# Reading nanobody mutations against an HTH merR-type domain-containing protein

The target, an HTH merR-type domain-containing protein: MLIGELAERAGVSTRTLRFYEQQGLITARRAPNGYRQYDESDLRLVAQIRSLLAAGFTLEETRPFVDCLRSGHATGDACPEPVAVYRRKLAEIDAEIRTLVRRRADVAAQLARACPGCTVPQEATNDHGDQRDLRRAGAERPGPGPGRLLGRLVPAVQDDRADP

The starting nanobody: QVQLQESGGGLVQAGGSLRLSCAASGFVQYIDATGWYRQAPGKEREFVAAIKKFGPTNYADSVKGRFTISRDNAKNTVYLQMNSLKPEDTAVYYCAALRHHPDGPVYYWGQGTQVTVSS

Structure prediction before any mutation:
Amino acid sequence: MLIGELAERAGVSTRTLRFYEQQGLITARRAPNGYRQYDESDLRLVAQIRSLLAAGFTLEETRPFVDCLRSGHATGDACPEPVAVYRRKLAEIDAEIRTLVRRRADVAAQLARACPGCTVPQEATNDHGDQRDLRRAGAERPGPGPGRLLGRLVPAVQDDRADP
Amino acid sequence: QVQLQESGGGLVQAGGSLRLSCAASGFVQYIDATGWYRQAPGKEREFVAAIKKFGPTNYADSVKGRFTISRDNAKNTVYLQMNSLKPEDTAVYYCAALRHHPDGPVYYWGQGTQVTVSS
Repeated sequence: MLIGELAERAGVSTRTLRFYEQQGLITARRAPNGYRQYDESDLRLVAQIRSLLAAGFTLEETRPFVDCLRSGHATGDACPEPVAVYRRKLAEIDAEIRTLVRRRADVAAQLARACPGCTVPQEATNDHGDQRDLRRAGAERPGPGPGRLLGRLVPAVQDDRADP
Repeated sequence: QVQLQESGGGLVQAGGSLRLSCAASGFVQYIDATGWYRQAPGKEREFVAAIKKFGPTNYADSVKGRFTISRDNAKNTVYLQMNSLKPEDTAVYYCAALRHHPDGPVYYWGQGTQVTVSS
């Protein structure tokens, strides 16, 4: 399939696919007519990347999973490098949980002072309703101009301005 | 929800040094790269330096050899060591963080810290 069909089926832009190729996460083959060619294995690689990004992994953290699939394994986490990524991610998440527990305790103490007769609500067990619209979370204002300056957060080997 | 807090700005003589800090909180596991931008009065905001979570640093040509970006993962903090400061380095310095969301890149910004270099 061509890049346009891959993009449509994977639910991403062609720009995103070119960026993934530039990062070495996917690799096009050349057809006799010189066009980039992709197959169902490439669709699986892109799906793996998107699933990991949605779960809160960084783009570089997806690389060991992509490499594992390319090695012929049935799942992206059948290799030891992905397992190490999982372990590190869990440690990061555990640290965030400890921070949130501390904040909750601080607020509960303030409530107890302000309202001695109030009960402290039990901790929420599972609440994902607040994760909408992360693009604007913490953003102060739209950037001052062309996104090429912001693109410099991309690694030096990539140095493409404003090209996510 | 990533929040960035800068610190370490101030007034310094030309040739002096400062170290800026950017502490990240919230969903910090999403961050692919953290960096510094600066904006002098009447000028566009410009790139200074960046560090990826697992890798390389990148610097503007105007600061190479004088500035060093580094990371302390245990503190979720990125540092900018600024040496051999010049009056031209006077600006508000902003911390920025990049996340690759499935729907595209997302950028988070700090409030900025003033750096003033006197001659």

The target site is largely helical, with adjoining loops. It includes F19, the stretch from R50 to E61, a charged helical face from R88 to E96, and a leucine-rich segment from P146 to V154.

Mutations always refer to the binder, and numbering runs sequentially along each chain, not by an antibody scheme. Every structure is computed and every effect comes from comparing predicted interfaces, so nothing here is measured. Each mutant is made from, and compared with, the working design, meaning the best so far.

## P102W

Does P102W compromise predicted recognition of the target? Yes, modelled recognition suffers. The mutation replaces a rigid CDR3 proline with a bulky aromatic residue. Neither the starting design nor the mutant docks reliably, so contacts cannot explain the loss.

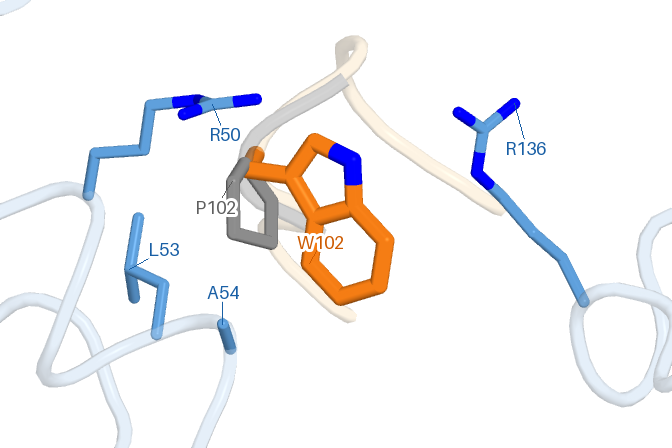
P102W with target R50, L53, A54 and R136, showing the old side chain in gray, the new in orange and target residues in blue. Dashes in these pictures mark polar contacts in a single prediction; a bond that most other predictions lack is treated as absent in the text.

## F54K and Y108F

Do F54K and Y108F make a better or a worse predicted binder? A worse one, as computed. CDR2 trades an aromatic ring for a positive charge, while CDR3 loses a hydroxyl. With no dependable pose, neither mutation can be singled out.

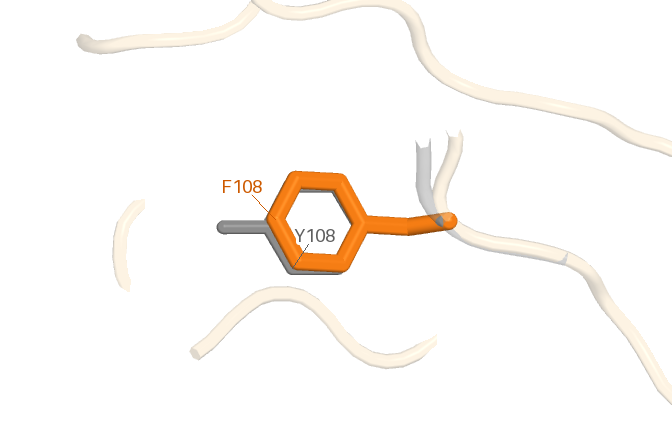
Y108F, with the old binder laid onto the new pose and no target residue near enough to draw.

## P102W and D103I

How does the mutant with P102W and D103I stack up against the working design? Behind it in predicted binding. CDR3 becomes more hydrophobic and loses a negative charge, but its placement stays uncertain, leaving no contacts to interpret.

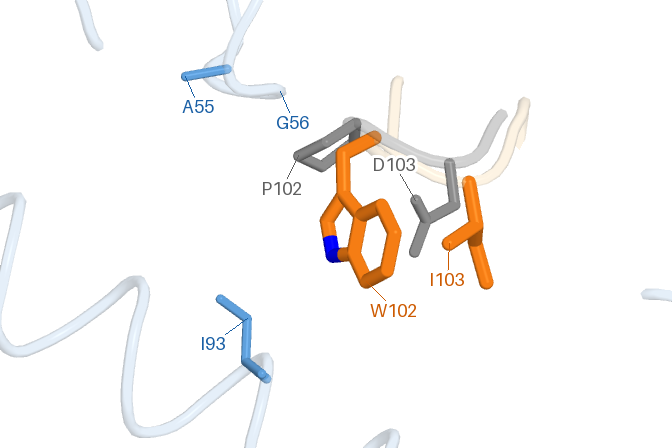
P102W and D103I with target A55, G56 and I93, the old binder laid onto the new pose.

## D32P

With D32P, is the binder expected to become less sticky toward the target? Yes, it is predicted to be less sticky. Proline removes a CDR1 charge and restricts the backbone, though without a settled pose the cause remains open.

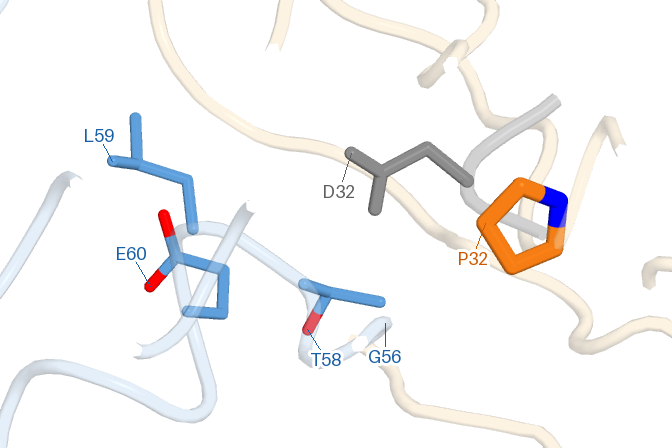
D32P with target G56, T58, L59 and E60.

## D32Q

Does D32Q leave the target bound more firmly in the prediction? No, the modelled hold is less firm. Glutamine keeps this CDR1 position polar but drops the charge. Both D32P and D32Q lose ground, hinting that aspartate is useful, although no trustworthy contacts show why. The starting sequence remains the working design.

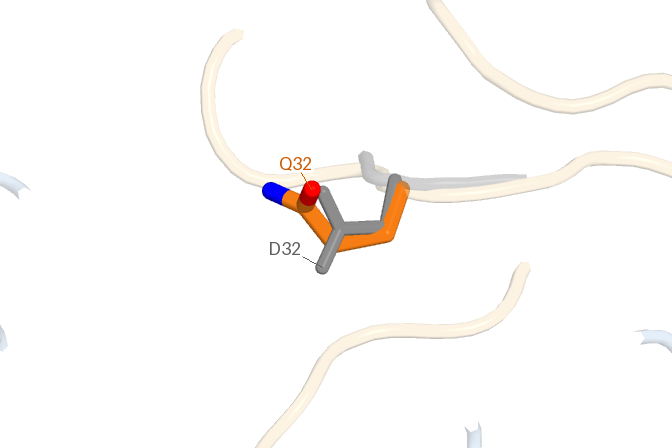
D32Q, with the old binder laid onto the new pose and no target residue near enough to draw.

## Q29S

Does Q29S compromise predicted recognition? No, modelled recognition improves. The binder now takes a credible pose, in which the backbone of S29 in CDR1 hydrogen-bonds to target K89. A small polar side chain may let the loop approach this charged helix more easily than glutamine does. Q29S is carried forward.

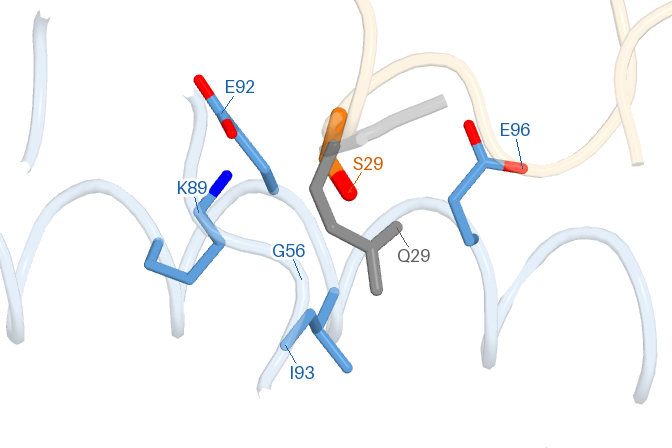
Q29S with target G56, K89, E92, I93 and E96.

## S29V and L98K

Do S29V and L98K turn this into a better or a worse predicted binder? A far worse one, by the computation. Before the change, binder S29 bonds to target K89, and L98 in CDR3 rests against target L153. Afterward no reliable pose remains. Branched valine may crowd CDR1, and lysine may suit a leucine neighbor poorly, but their effects cannot be separated.

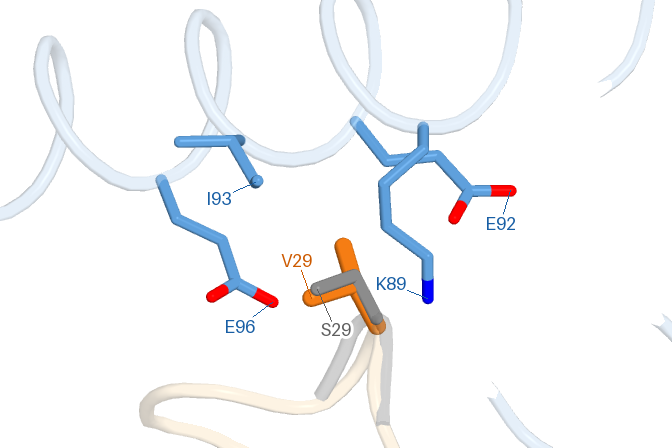
S29V with target K89, E92, I93 and E96.

## Y30S and Y107W

How does the mutant with Y30S and Y107W compare with the working design? It comes out ahead in predicted binding. In CDR1, serine lies against target G56 as tyrosine does. In CDR3, tryptophan keeps the contact with target L153 but gives up G151.

The pose shifts, bringing binder F27 onto target G56. Binder Y37 and W109 leave target R152 and L150, respectively, and binder E44 loses its salt bridge to target R148. The broader ring may suit the leucine-rich segment, but the contacts do not clearly explain the gain, and neither mutation is tested alone. Both are carried forward.

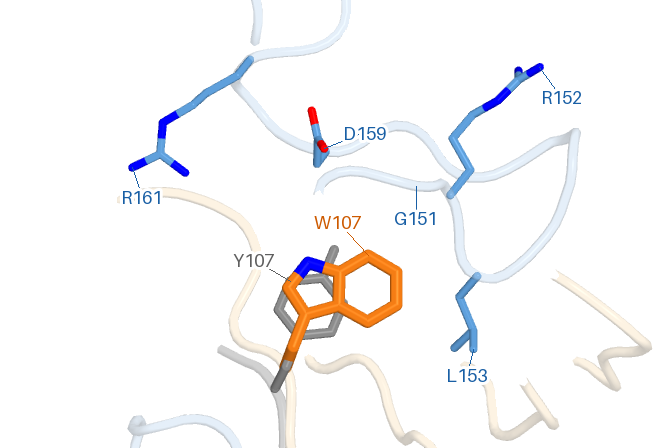
Y107W with target G151, R152, L153, D159 and R161.

## K52M and H101Y

With K52M and H101Y, does the modelled binder become less sticky? Yes, it is predicted to be far less sticky. In the working design, K52 in CDR2 leans on target V154, and H101 in CDR3 grazes target L53. The mutant has no convincing placement. The lost charge, the larger ring or both could be responsible.

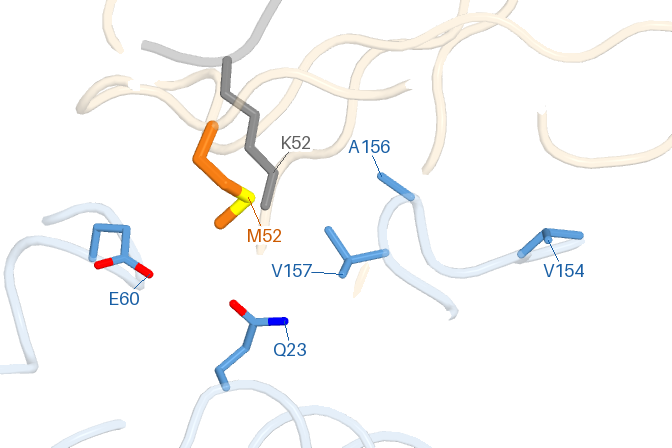
K52M with target Q23, E60, V154, A156 and V157.

## I31H

Is the target expected to be held more firmly with I31H? No, the predicted hold is much weaker. I31 in CDR1 only brushes target T58, yet histidine leaves the binder without a dependable pose. So light a contact hardly explains the loss; isoleucine may instead help shape the loop.

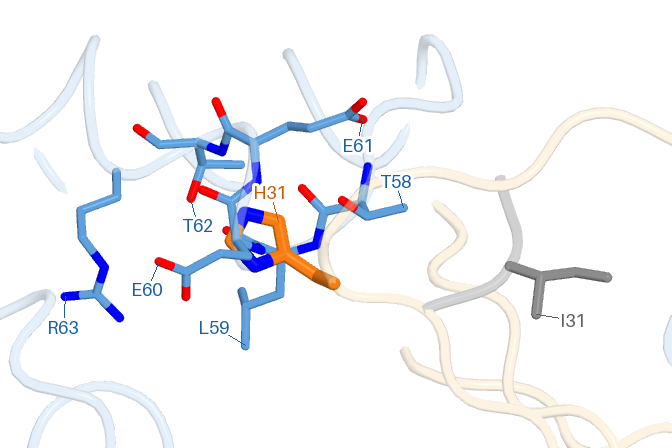
I31H with target T58 through R63, the mutant laid onto the earlier design's pose.

## H101T

Does H101T compromise predicted recognition? No, computed recognition improves. Threonine, like histidine, only skims target L53. The pose shifts, and binder R99 loses its hydrogen bond to the backbone of target L53. These contacts do not account for the gain, though a smaller residue may help CDR3 settle. H101T joins the working design.

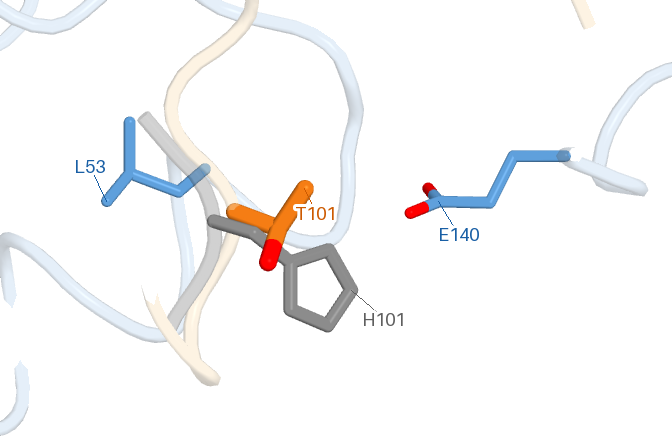
H101T with target L53 and E140.

## T34V and R99Y

Do T34V and R99Y yield a better or a worse predicted binder? A worse one, as modelled. T34 in CDR1 lightly touches target L153, while R99 in CDR3 grazes target L53, A54 and G56. Neither replacement keeps a consistent contact.

As the binder moves, its S30 hydrogen-bonds to the backbone of target G56 and its Y108 meets target P144, apparently without compensating. Either original residue might help position the loops.

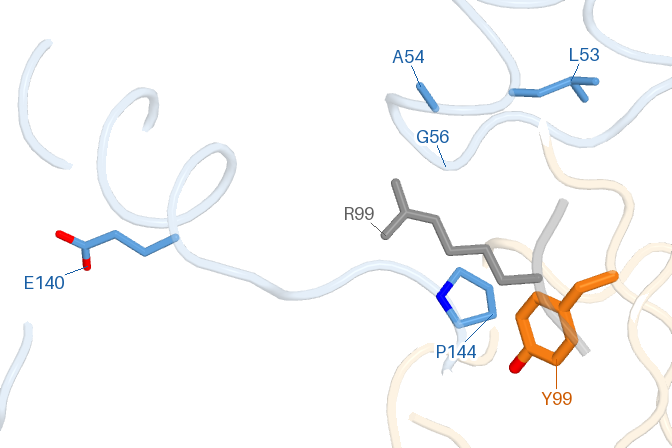
R99Y with target L53, A54, G56, E140 and P144.

## S29A and K53R

Where does the mutant with S29A and K53R stand against the working design? Behind it in predicted binding. Alanine preserves the backbone hydrogen bonds to target K89 and E96 and the packing against E92, but loses serine's side-chain bond to E96.

In CDR2, K53 forms salt bridges with target E61 and E92. In the shifted pose, arginine retains E92 but loses E61, and no longer sits near the like-charged target K89. Either lost polar interaction could explain the decline.

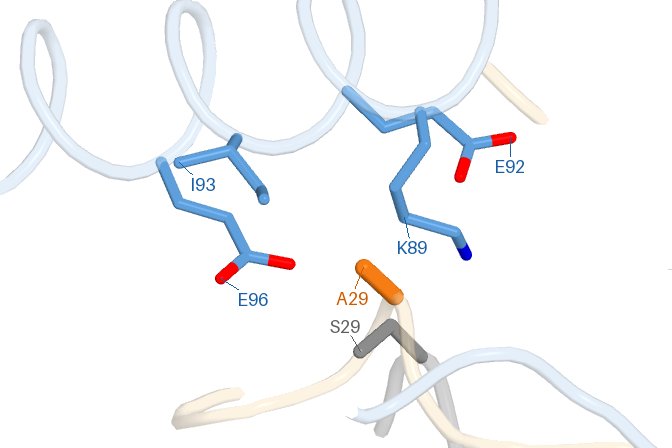
S29A with target K89, E92, I93 and E96.

## Y108H

With Y108H, is the binder expected to be less sticky? No, it is predicted to be about equally sticky. This CDR3 tyrosine has no persistent target contact, and histidine only just reaches target E140. The position appears peripheral, and the working design keeps Y108.

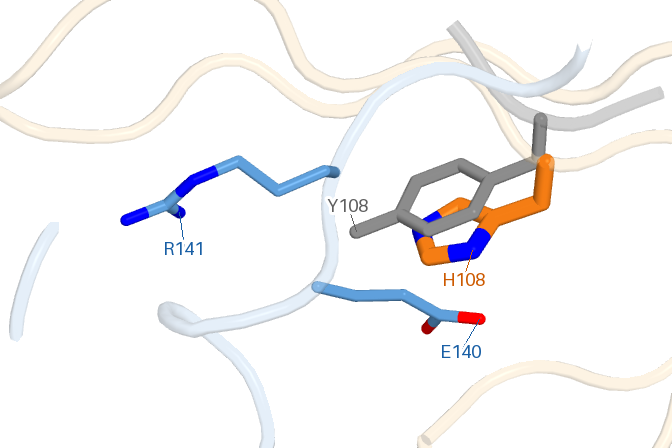
Y108H with target E140 and R141.

## K53L and P102Q

Do K53L and P102Q leave the target more firmly bound in the prediction? No, the computed hold is far less firm. Leucine meets target T58 but cannot form lysine's salt bridges to target E61 and E92. Glutamine keeps proline's backbone hydrogen bond to target R50 and its packing against R50 and A54, but loses L53.

The pose also shifts, separating binder V28, F54 and W109 from target E96, E61 and L149, respectively. Losing the charge pairing is a plausible cause, but loosening CDR3 may contribute too.

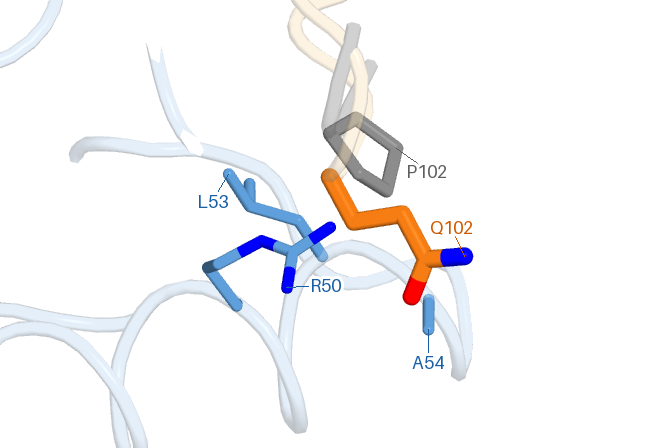
P102Q with target R50, L53 and A54.

## G35W

Does G35W compromise predicted recognition? Yes, modelled recognition declines. G35 in CDR1 makes glancing contact with target L153, whereas tryptophan lies against target A162. In the altered pose, binder N58 and Y108 reach target R161 and P142, respectively, while binder W109 leaves target L149. The added bulk seems to draw the binder away from its seat on the leucines.

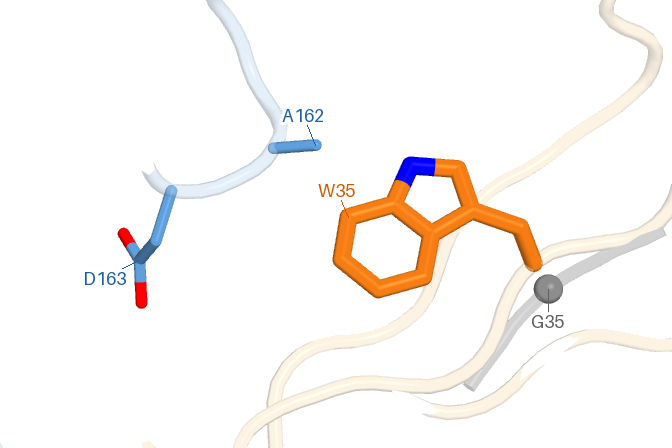
G35W with target A162 and D163, the old binder laid onto the new pose.

## D32F and W107M

Do D32F and W107M give a better or a worse predicted binder? A much worse one, as computed. Phenylalanine sits against target T58 just as aspartate does. Binder W107 covers target L149, L150 and L153, whereas methionine merely brushes L149 and L150. The binder shifts, and its V28 loses target E96.

Reduced hydrophobic packing is a likely factor, but the other replacements of binder D32 also fare worse, so W107M cannot take sole blame.

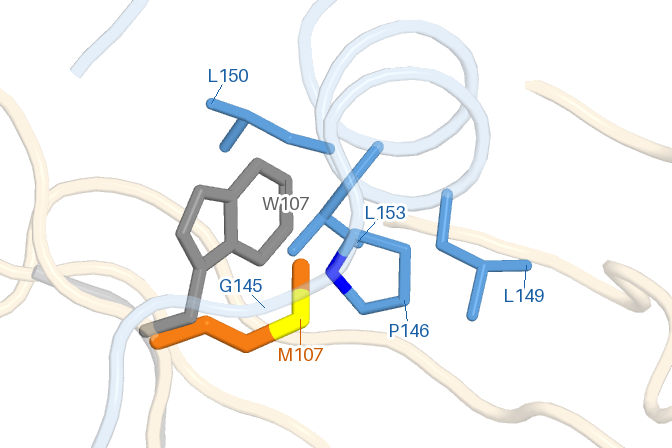
W107M with target G145, P146, L149, L150 and L153.

## The resulting design

The best design of the series carries Q29S, Y30S, H101T and Y107W. It ranks far above the start in predicted binding, with moderate confidence in its modelled interface.

Its sequence: QVQLQESGGGLVQAGGSLRLSCAASGFVSSIDATGWYRQAPGKEREFVAAIKKFGPTNYADSVKGRFTISRDNAKNTVYLQMNSLKPEDTAVYYCAALRHTPDGPVWYWGQGTQVTVSS

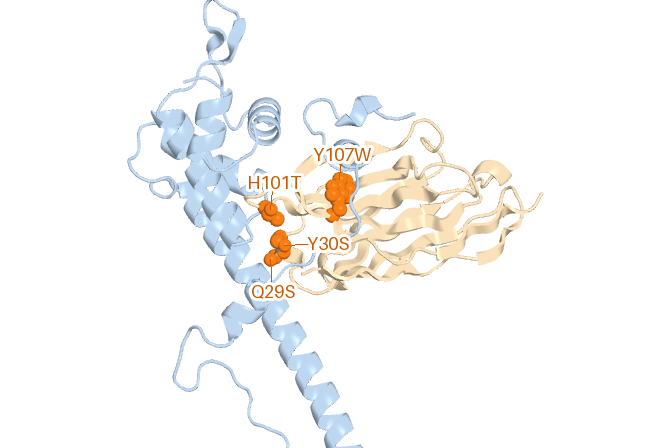
The whole final complex, with the target pale blue, the binder pale orange and side chains that differ from the start as orange spheres.

## What this target wants from a binder

At the charged helical face, the predictions favor polar partners. Binder S29 offers backbone bonds to target K89 and E96 and a hydroxyl for E96, which binder V28 also engages. Binder K53 supplies a positive charge between target E61 and E92, while the ring of binder F54 lies against target E60, E61 and R88.

Around target L53, they favor close packing by CDR3. Binder H100 meets target F19, L53 and L59, and rigid P102 meets target R50, L53 and A54, with threonine preferred over histidine between them. Nearby, binder S30 and D32 rest against target G56 and T58.

At the leucine-rich segment, they favor broad hydrophobic side chains. Binder W107 spans target L149, L150 and L153, supported by binder L98 and the framework residues Y37 and W109.

The predictions disfavor replacing binder D32 or P102, placing histidine at 31, or placing tryptophan at 35. With less certainty, because those mutations come in pairs, they also argue against giving up the hydroxyl at 29, the lysine at 53, or the hydrophobic packing at 98 and 107.